Antibody substitutions against a MoaD/ThiS family protein

The site on this MoaD/ThiS family protein from Ignisphaera aggregans posed a mixed chemical problem. A strand offered backbone hydrogen bonds between acidic side chains, a short loop presented a histidine and an alanine, and a neighbouring helix set threonines beside an isoleucine. An antibody Fv had to satisfy the polar groups and cover the small greasy patches in a single pose. All structures and effects on binding described here were computed, and none was measured in an experiment.

Target sequence: MRLKIKLFSVYKEAFGLHEITVELHANEITVENLINTLATISAKFNKIVKEFPPAILVNGLPLQKSDKIYGDCEVVLFPPASGGFLVKSFSSLRGTSNSKIS

Starting Fv: VH: EVQLVESGAEVKKPGASVKVSCKASGYAFDISTIHWVRQAPGQRLEWMGWIKINSGETKYSQKFQDRVTITRDTSASTAYMELSSLRSEDTAIYYCARQKPGVKGEGSNHWSSALEYWGQGTLVTVSS VL: QSALTQPASVSGSPGQSITISCTGTSSDVGGYYGVSWFQQHPGKAPKLMLYDVSRRPSGVSSRFSGSKSGNTASLTISGLQAEDEADYYCSSEVSEYTYVFGGGTKLTVL

Co-folded model of the target and the binder:
């Protein structure tokens, strides 16, 4: 499977790019295992996720750690918000873009 | 931390088979590809084959395809390499290695990947 | 299976720079994928020093650098140290996750 990963805030800084594509030799992956895989790719990301675990959108839908990602898709990593405020801000931006791009 | 731990050294007679294990920890085993590479004394590294852990799909070097079988047990986080019809020239250290996930930056058509993590190696000695 | 060509040995003094070459074909070193370099001390597993021609894994010294021109890749070690004495192997991906290795180069630090 190939995942197009959009990176915001500290996660963008960790990779030095707005977007990366990752090729995995599987048909599915959990959110947790994806995050752990990215941590093996980038030492900066590994340090950051321990302090700031990311929130994740997959094809525009919020997923939790135990949820599975299937097939080729778009993934968005952004900082979690206390009380949901920051998540709302990113969801609004993402919702506008994702609904017009398929 | 990522670790690959191989089974212990083995002594075999010509015509026998050997099965080397490679136990993985510290990463998502089922989304990876494991390679087997051998090194005879004083010789270069020689690629033998790989297995995609999720599907069980394998690919073998043309040199070994008639004698090598690579398998896995996902529940045990372990890959296996079996080499049959052993000869004295099969005396070597056998390594397992994990392939780094392929990564590509925005606007690039170039994939970045490598054999990043290696087991400690398993010495197989074939003598009469 | 093709082999990549490396010099059998190279030597240098502490503090010098040395370069190890790896020559292949347009199907491997000159091709689509990338070139990796491995360091191997006696009795140890290979250690990845460079991948994708010039990328260093986390924890690898910036004294190790890589380049490629046509069908020849190069590993350069600057500020040579006694601990750099080892065998060095290049590898190239020739098809989907299929690798070919060079014959190895023994680096001696005098």
């Amino acid at each position: 499977m190939r995942l197009k990963i959009k990176l915001f805030s500290v996660y963008k800084e960790a990779f030095g790019l707005h977007e990366i594509t990752v090729e995995l030799h599987a048909n599915e992956i959990t959110v947790e295992n994806l995050i752990n895989t990215l941590a093996t790719i980038s030492a900066k990301f590994n340090k950051i996720v321990k302090e700031f675990p990311p929130a994740i959108l997959v094809n525009g839908l919020p997923l939790q750690k135990s949820d599975k990602i299937y097939g080729d898709c778009e993934v968005v990593l952004f900082p979690p918000a206390s009380g949901g405020f920051l998540v709302k801000s990113f969801s609004s931006l993402r919702g506008t873009s994702n609904s017009k791009i398929s | 931390e990522v670790q690959l731990v191989e089974s212990g050294a083995e002594v075999k007679k010509p015509g026998a088979s050997v099965k080397v294990s490679c136990k993985a920890s510290g990463y998502a085993f089922d989304i990876s590809t494991i390679h087997w590479v051998r090194q005879a004394p004083g010789q270069r590294l020689e690629w033998m084959g790989w297995i995609k852990i999720n599907s069980g799909e394998t690919k073998y070097s043309q040199k070994f395809q008639d004698r090598v079988t690579i398998t896995r047990d996902t529940s045990a986080s372990t890959a296996y390499m079996e080499l049959s019809s052993l000869r004295s020239e099969d005396t070597a250290i056998y390594y397992c290695a994990r392939q780094k996930p392929g990564v590509k930056g925005e606007g690039s058509n170039h994939w970045s990947s490598a054999l990043e993590y290696w087991g400690q190696g398993t010495l197989v000695t074939v003598s009469s | 299976q093709s082999a990549l060509t490396q010099p059998a040995s190279v030597s240098g003094s502490p503090g010098q720079s040395i370069t190890i070459s790896c020559t292949g074909t347009s199907s491997d070193v000159g091709g689509y994928y990338g070139v990796s370099w491995f360091q191997q001390h006696p009795g140890k597993a290979p250690k990845l020093m460079l991948y994708d021609v010039s990328r260093r894994p986390s924890g690898v010294s910036s004294r190790f650098s890589g380049s490629k021109s046509g069908n020849t890749a190069s590993l350069t070690i600057s500020g040579l140290q006694a601990e750099d004495e080892a065998d060095y192997y290049c590898s190239s991906e020739v098809s989907e996750y299929t690798y070919v290795f060079g014959g190895g180069t023994k680096l001696t630090v005098l």

Antibody residues carry HC or LC, for heavy or light chain, and are numbered sequentially along each chain rather than by an antibody convention. Residues without a prefix belong to the target.

In the starting model, CDR-H3 ran along the target strand, with HC G102, HC K104 and HC E106 making backbone hydrogen bonds to E23, T21 and E19, respectively. HC W111 lay across the strand's side chains. HC T33, HC K52 and LC Y97 surrounded H25, while HC A28 and HC P101 reached the helix. Each mutant was built on, and compared with, the best design so far, the incumbent.

1. HC I31V+K100R moved predicted binding sharply upward from the starting design. In CDR-H1, the isoleucine had rested on A26, I29 and T37. The valine kept the first two, exchanged T37 for L24 and made a backbone hydrogen bond with H25, as though losing one carbon let the loop settle closer. In CDR-H3, the lysine had only grazed I41, whereas the arginine lay against it and hydrogen-bonded to its backbone. A guanidinium group is well suited to donating to carbonyls near the end of a helix. HC Y117 also gained a hydrogen bond to the T40 backbone. The credit could not be divided between the substitutions, and both were carried forward.

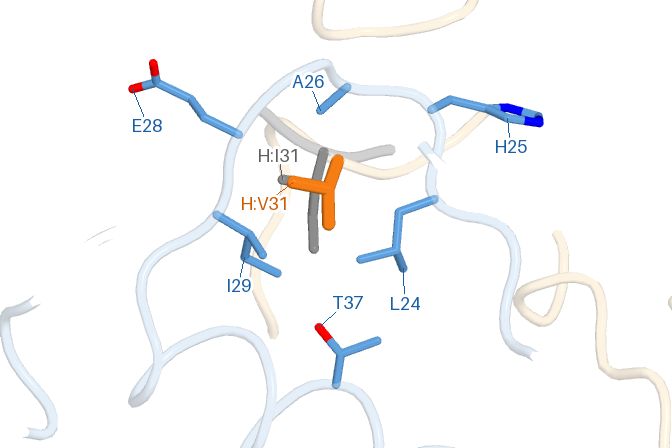
HC I31V beside target L24, H25, A26, I29 and T37, with the old side chain in gray, the new one in orange and target residues in blue. Dashes in these pictures mark polar contacts in a single prediction; the text goes by what most predictions agree on, which may be fewer bonds.

2. HC R98G came out worse than the incumbent in the prediction. This arginine, at the base of CDR-H3, had hydrogen-bonded to T40 on the helix, and glycine made no lasting contact. The losses spread to the packing of HC A28 on N33, HC K52 on H25 and HC R100 on I41. That pattern suggested that the arginine helped position the surrounding loops as well as supplying its own bond. It was retained.

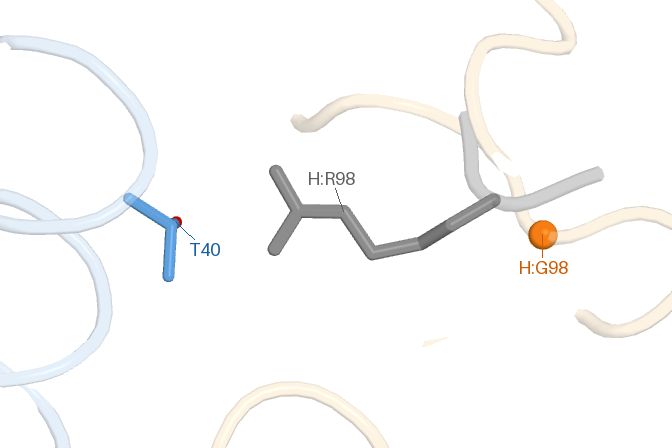
HC R98G and target T40.

3. In the HC R100Y mutant, predicted recognition of the target was far poorer. The arginine had both packed against I41 and bonded to its backbone, but with tyrosine the complex could not be placed reliably, so there were no new contacts to interpret. A rigid ring may have been unable to follow the path of a long, flexible side chain to that backbone. HC R100 stayed, although this comparison did not establish how much it had gained over lysine.

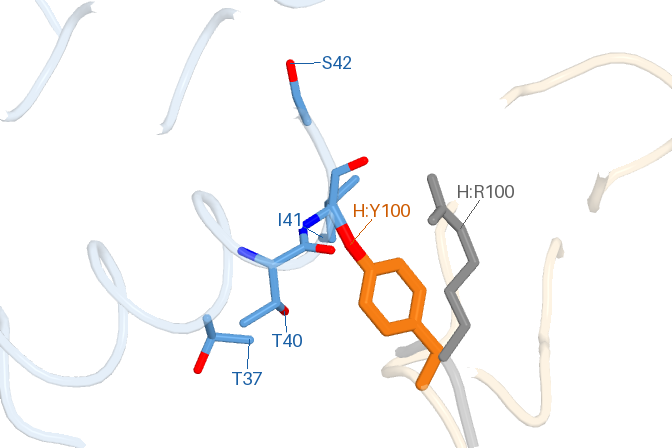
HC R100Y near target T37, T40, I41 and S42.

4. With HC G105L, modelled binding fell below the incumbent's. The glycine, in the stretch of CDR-H3 paired with the strand, had brushed L17, E19 and I20. Leucine packed against L17, an apparently sensible hydrophobic match, so the contacts did not explain the decline. A branched, nonpolar side chain may have been awkward beside the acidic E19. The substitution was dropped.

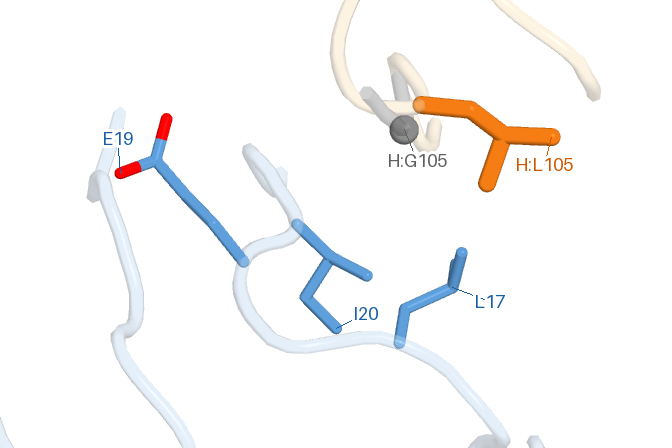
HC G105L with target L17, E19 and I20.

5. LC S58F and the incumbent were about equivalent in predicted binding. The CDR-L2 serine had made glancing contact with S42 and A43. Phenylalanine packed on A43, and elsewhere HC E106 picked up packing against E19. An alanine at the rim offers a large ring little to bury itself against, which may be why the added contact brought no benefit. The serine was kept.

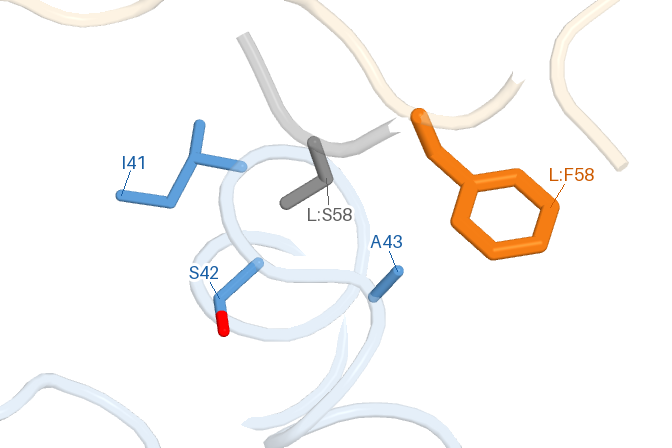
LC S58F beside target I41, S42 and A43.

6. The HC N54F mutant was predicted to recognize the target better. In CDR-H2, asparagine had reached only A26, while phenylalanine spread across A26, N27 and E28. Although two of those residues are polar, their backbone and methylene groups offer a surface on which a flat ring can lie. Broader coverage of this turn was the likely source of the gain, and the mutant became the incumbent.

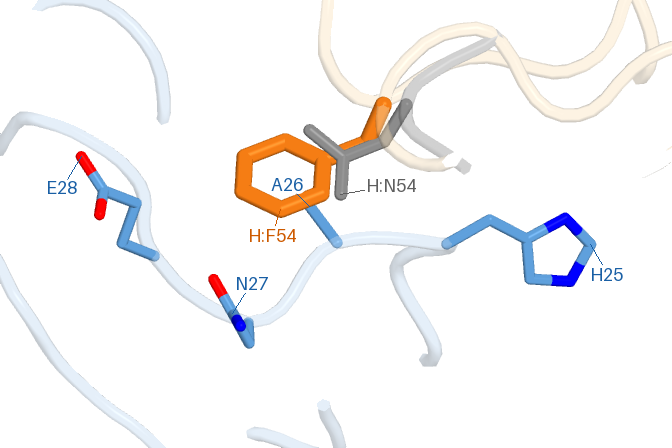
HC N54F at target H25, A26, N27 and E28.

7. HC F54W shifted computed binding neither up nor down to any clear extent. Tryptophan covered the same three residues as phenylalanine, A26, N27 and E28. The turn evidently had room for a larger ring system but offered it no additional partner. HC F54 remained.

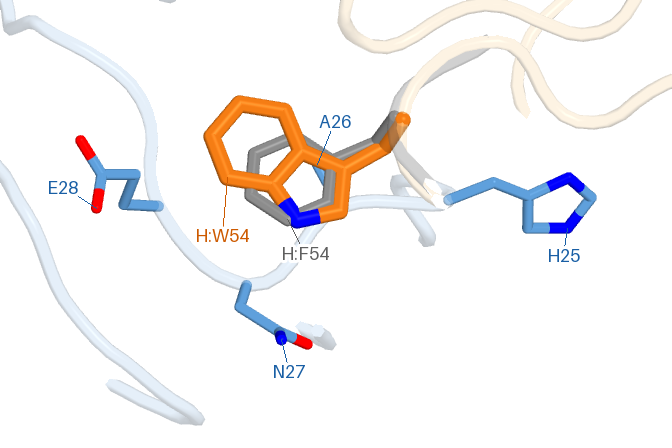
HC F54W at target H25, A26, N27 and E28.

8. Set against the incumbent, HC G102P was predicted to bind better. The glycine had made a backbone hydrogen bond with E23. Proline preserved that bond and added packing against the same residue. Proline has no amide hydrogen, so it can join such a pairing only through its carbonyl, and here that was sufficient. Its ring may also have held CDR-H3 in a shape suited to the strand. The substitution was carried forward.

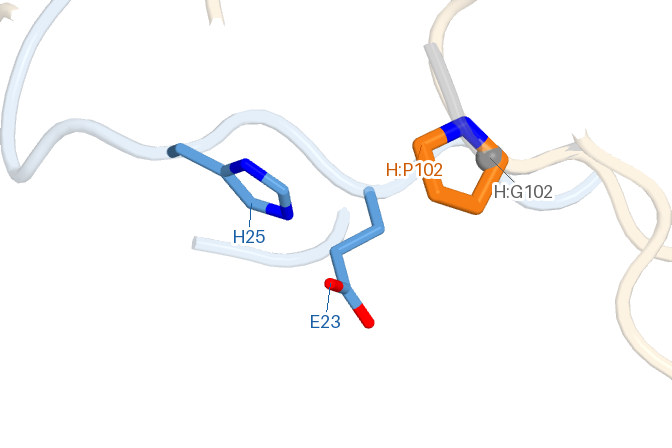
HC G102P next to target E23 and H25.

9. In the HC F54N+K104R mutant, modelled recognition was essentially intact. The return to asparagine gave up N27 and E28, leaving only A26. In CDR-H3, arginine maintained the lysine's backbone hydrogen bond with T21 but lost its packing there. Given the earlier gain from phenylalanine, the thinner contacts did not account for a tie. Arginine might have compensated, or the ring might have mattered less once HC P102 was present, but the pair could not distinguish these possibilities. Neither substitution was adopted.

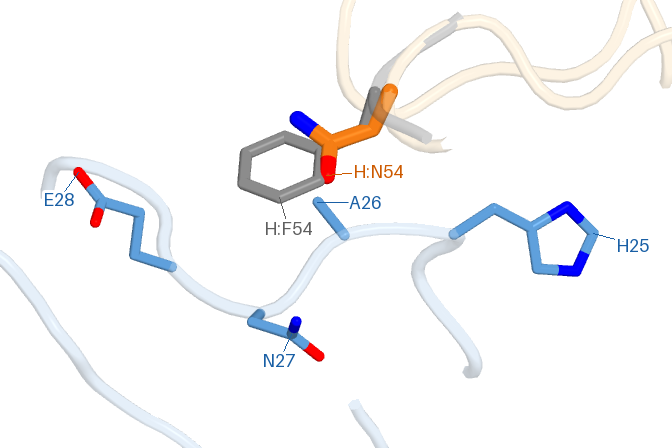
HC F54N, one of the two substitutions, at target H25, A26, N27 and E28.

10. HC Y27N sent predicted binding steeply downward. This CDR-H1 tyrosine had only skimmed T40, yet its replacement left no dependable model of the complex. So faint a contact could hardly explain the loss. An aromatic residue at this position commonly packs into the antibody itself and supports CDR-H1, so the small, polar asparagine may have unsettled the loop. The tyrosine stayed.

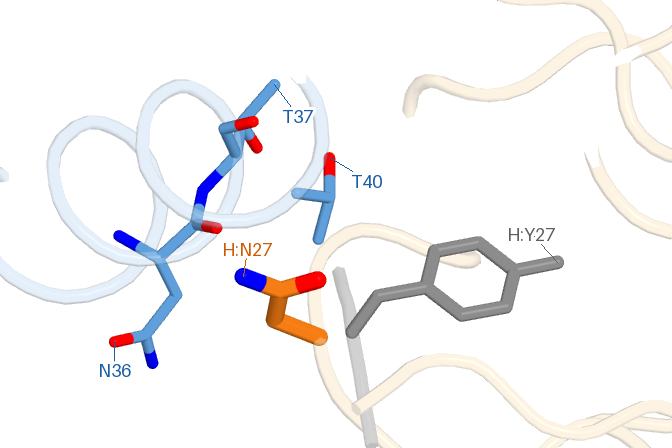
HC Y27N, laid onto the earlier design's pose, near target N36, T37 and T40.

11. For HC A28V, the calculation gave roughly the same binding as for the incumbent. Alanine and valine both packed on N33 of the helix, so the two extra methyl groups found no new partner. Hydrogen bonds from HC Y117 to the T40 backbone and from LC Y97 to H25 disappeared without an evident net cost. The position appeared to accept either small side chain, and alanine was retained.

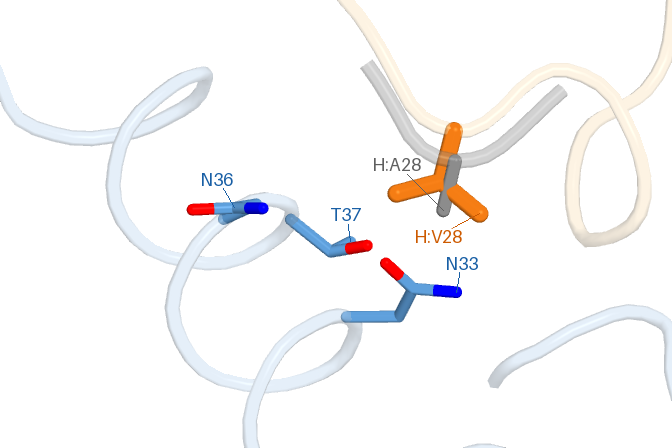
HC A28V beside target N33, N36 and T37.

12. The HC K52T mutant showed much poorer recognition in the model. The CDR-H2 lysine had lain against H25, and with threonine no trustworthy pose emerged. Lysine's long methylene chain can cover an imidazole ring in a way that a short, branched residue cannot. Lost reach was therefore a plausible cause, though lost charge or an altered loop could also have contributed. HC K52 was kept.

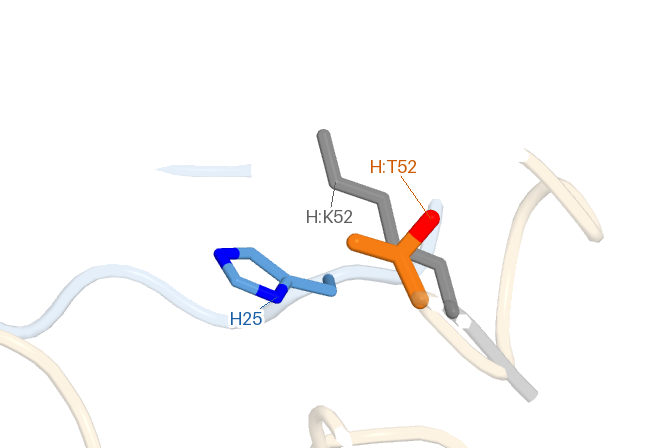
HC K52T, laid onto the earlier design's pose, with target H25.

13. HC G105E raised predicted binding above the incumbent's. Where glycine had lightly touched L17 and E19, glutamate packed on L17. Leucine had made the same contact and fared worse, albeit before HC F54 and HC P102 were introduced, so reaching L17 was not the whole explanation. Glutamate may have laid its unbranched stem on L17 while keeping its charged tip in water. No salt bridge appeared to account for the gain. This mutant became the incumbent.

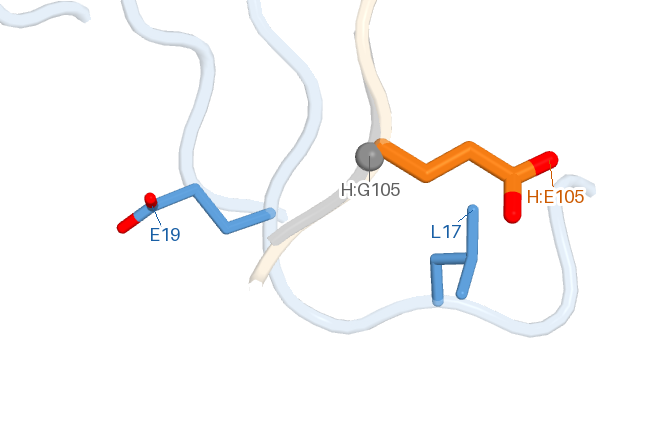
HC G105E with target L17 and E19.

14. HC P101Y+E105D came out far worse than the incumbent in computed binding. The CDR-H3 proline had packed on I41, and tyrosine extended this to L24 and T37. Aspartate still contacted L17, as glutamate had, while HC R98 lost its packing on T40. The bulky ring may have displaced the loop from the helix, or the shorter acid may have brought its charge too near L17. Neither substitution was tested alone, so neither could be blamed, and both were discarded despite the wider contacts.

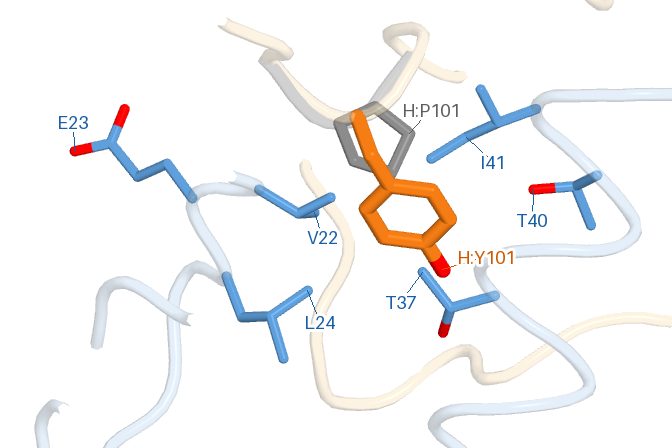
HC P101Y, one of the two substitutions, among target L24, T37, T40 and I41.

15. In the HC E116S mutant, predicted recognition was about unchanged. The glutamate, near the end of CDR-H3, had been only marginally in contact with T40, and serine had no persistent target contact. Neither the length nor the charge of this side chain seemed important to the interface. The incumbent stood.

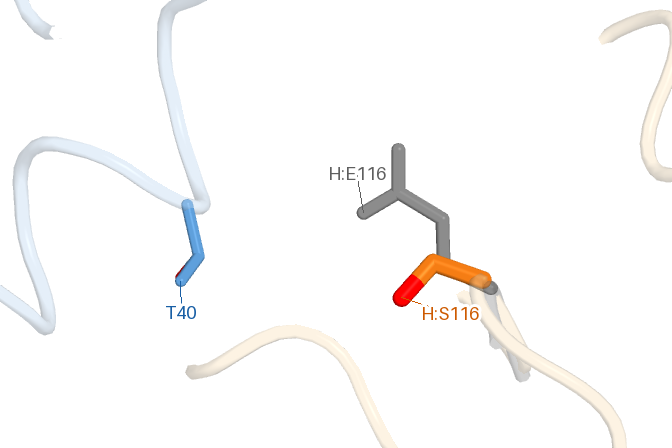
HC E116S and target T40.

16. LC Y97N left modelled binding about where it was. The CDR-L3 tyrosine had hydrogen-bonded to E23, whereas the shorter asparagine merely grazed H25. A hydrogen bond to an exposed carboxylate competes with water, which may explain why this one could be lost so cheaply. With no gain from the substitution, the tyrosine remained.

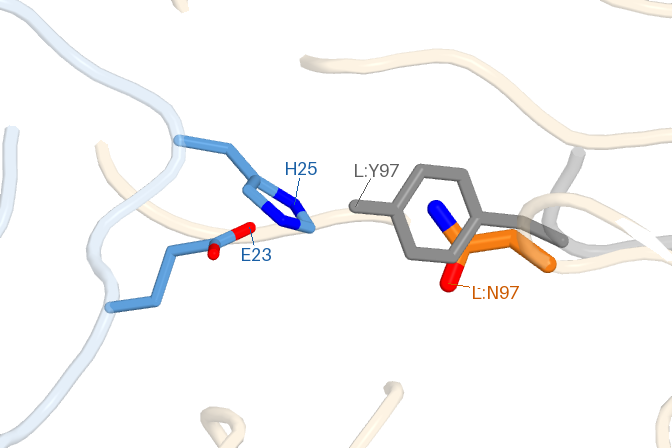
LC Y97N near target E23 and H25.

The best design overall was HC I31V+N54F+K100R+G102P+G105E. It had a confidently modelled interface and was predicted to bind far better than the starting Fv.

Final Fv: VH: EVQLVESGAEVKKPGASVKVSCKASGYAFDVSTIHWVRQAPGQRLEWMGWIKIFSGETKYSQKFQDRVTITRDTSASTAYMELSSLRSEDTAIYYCARQRPPVKEEGSNHWSSALEYWGQGTLVTVSS VL: QSALTQPASVSGSPGQSITISCTGTSSDVGGYYGVSWFQQHPGKAPKLMLYDVSRRPSGVSSRFSGSKSGNTASLTISGLQAEDEADYYCSSEVSEYTYVFGGGTKLTVL

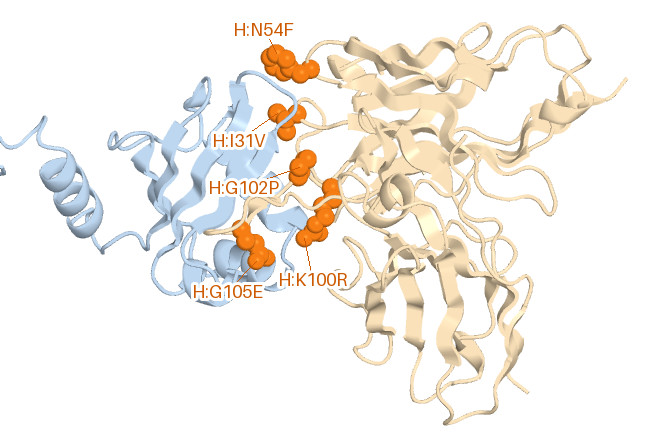
The whole final complex, with the target in pale blue, the antibody in pale orange and the side chains that differ from the start as orange spheres.

For this target, the predictions favored a CDR-H3 paired through its backbone with E19, T21 and E23, with proline at HC 102 and glutamate at HC 105 beside L17. On the helix, they favored arginines at HC 98 and HC 100, hydrogen-bonded to T40 and the I41 backbone. Around the H25 loop, they favored the long lysine at HC 52, an aromatic ring at HC 54 and valine at HC 31, although the valine was tested only together with HC R100.

The predictions argued against small replacements for HC Y27, HC K52 or HC R98, against tyrosine at HC 100 or leucine at HC 105, and against the combination HC P101Y+E105D. Extra bulk at HC 28 or LC 58 brought no predicted benefit, and smaller residues at HC 116 or LC 97 had no clear cost. Overall, the models favored preserving the backbone hydrogen bonds and the residues likely to shape the loops, then adding side chains sized to the surface they would cover.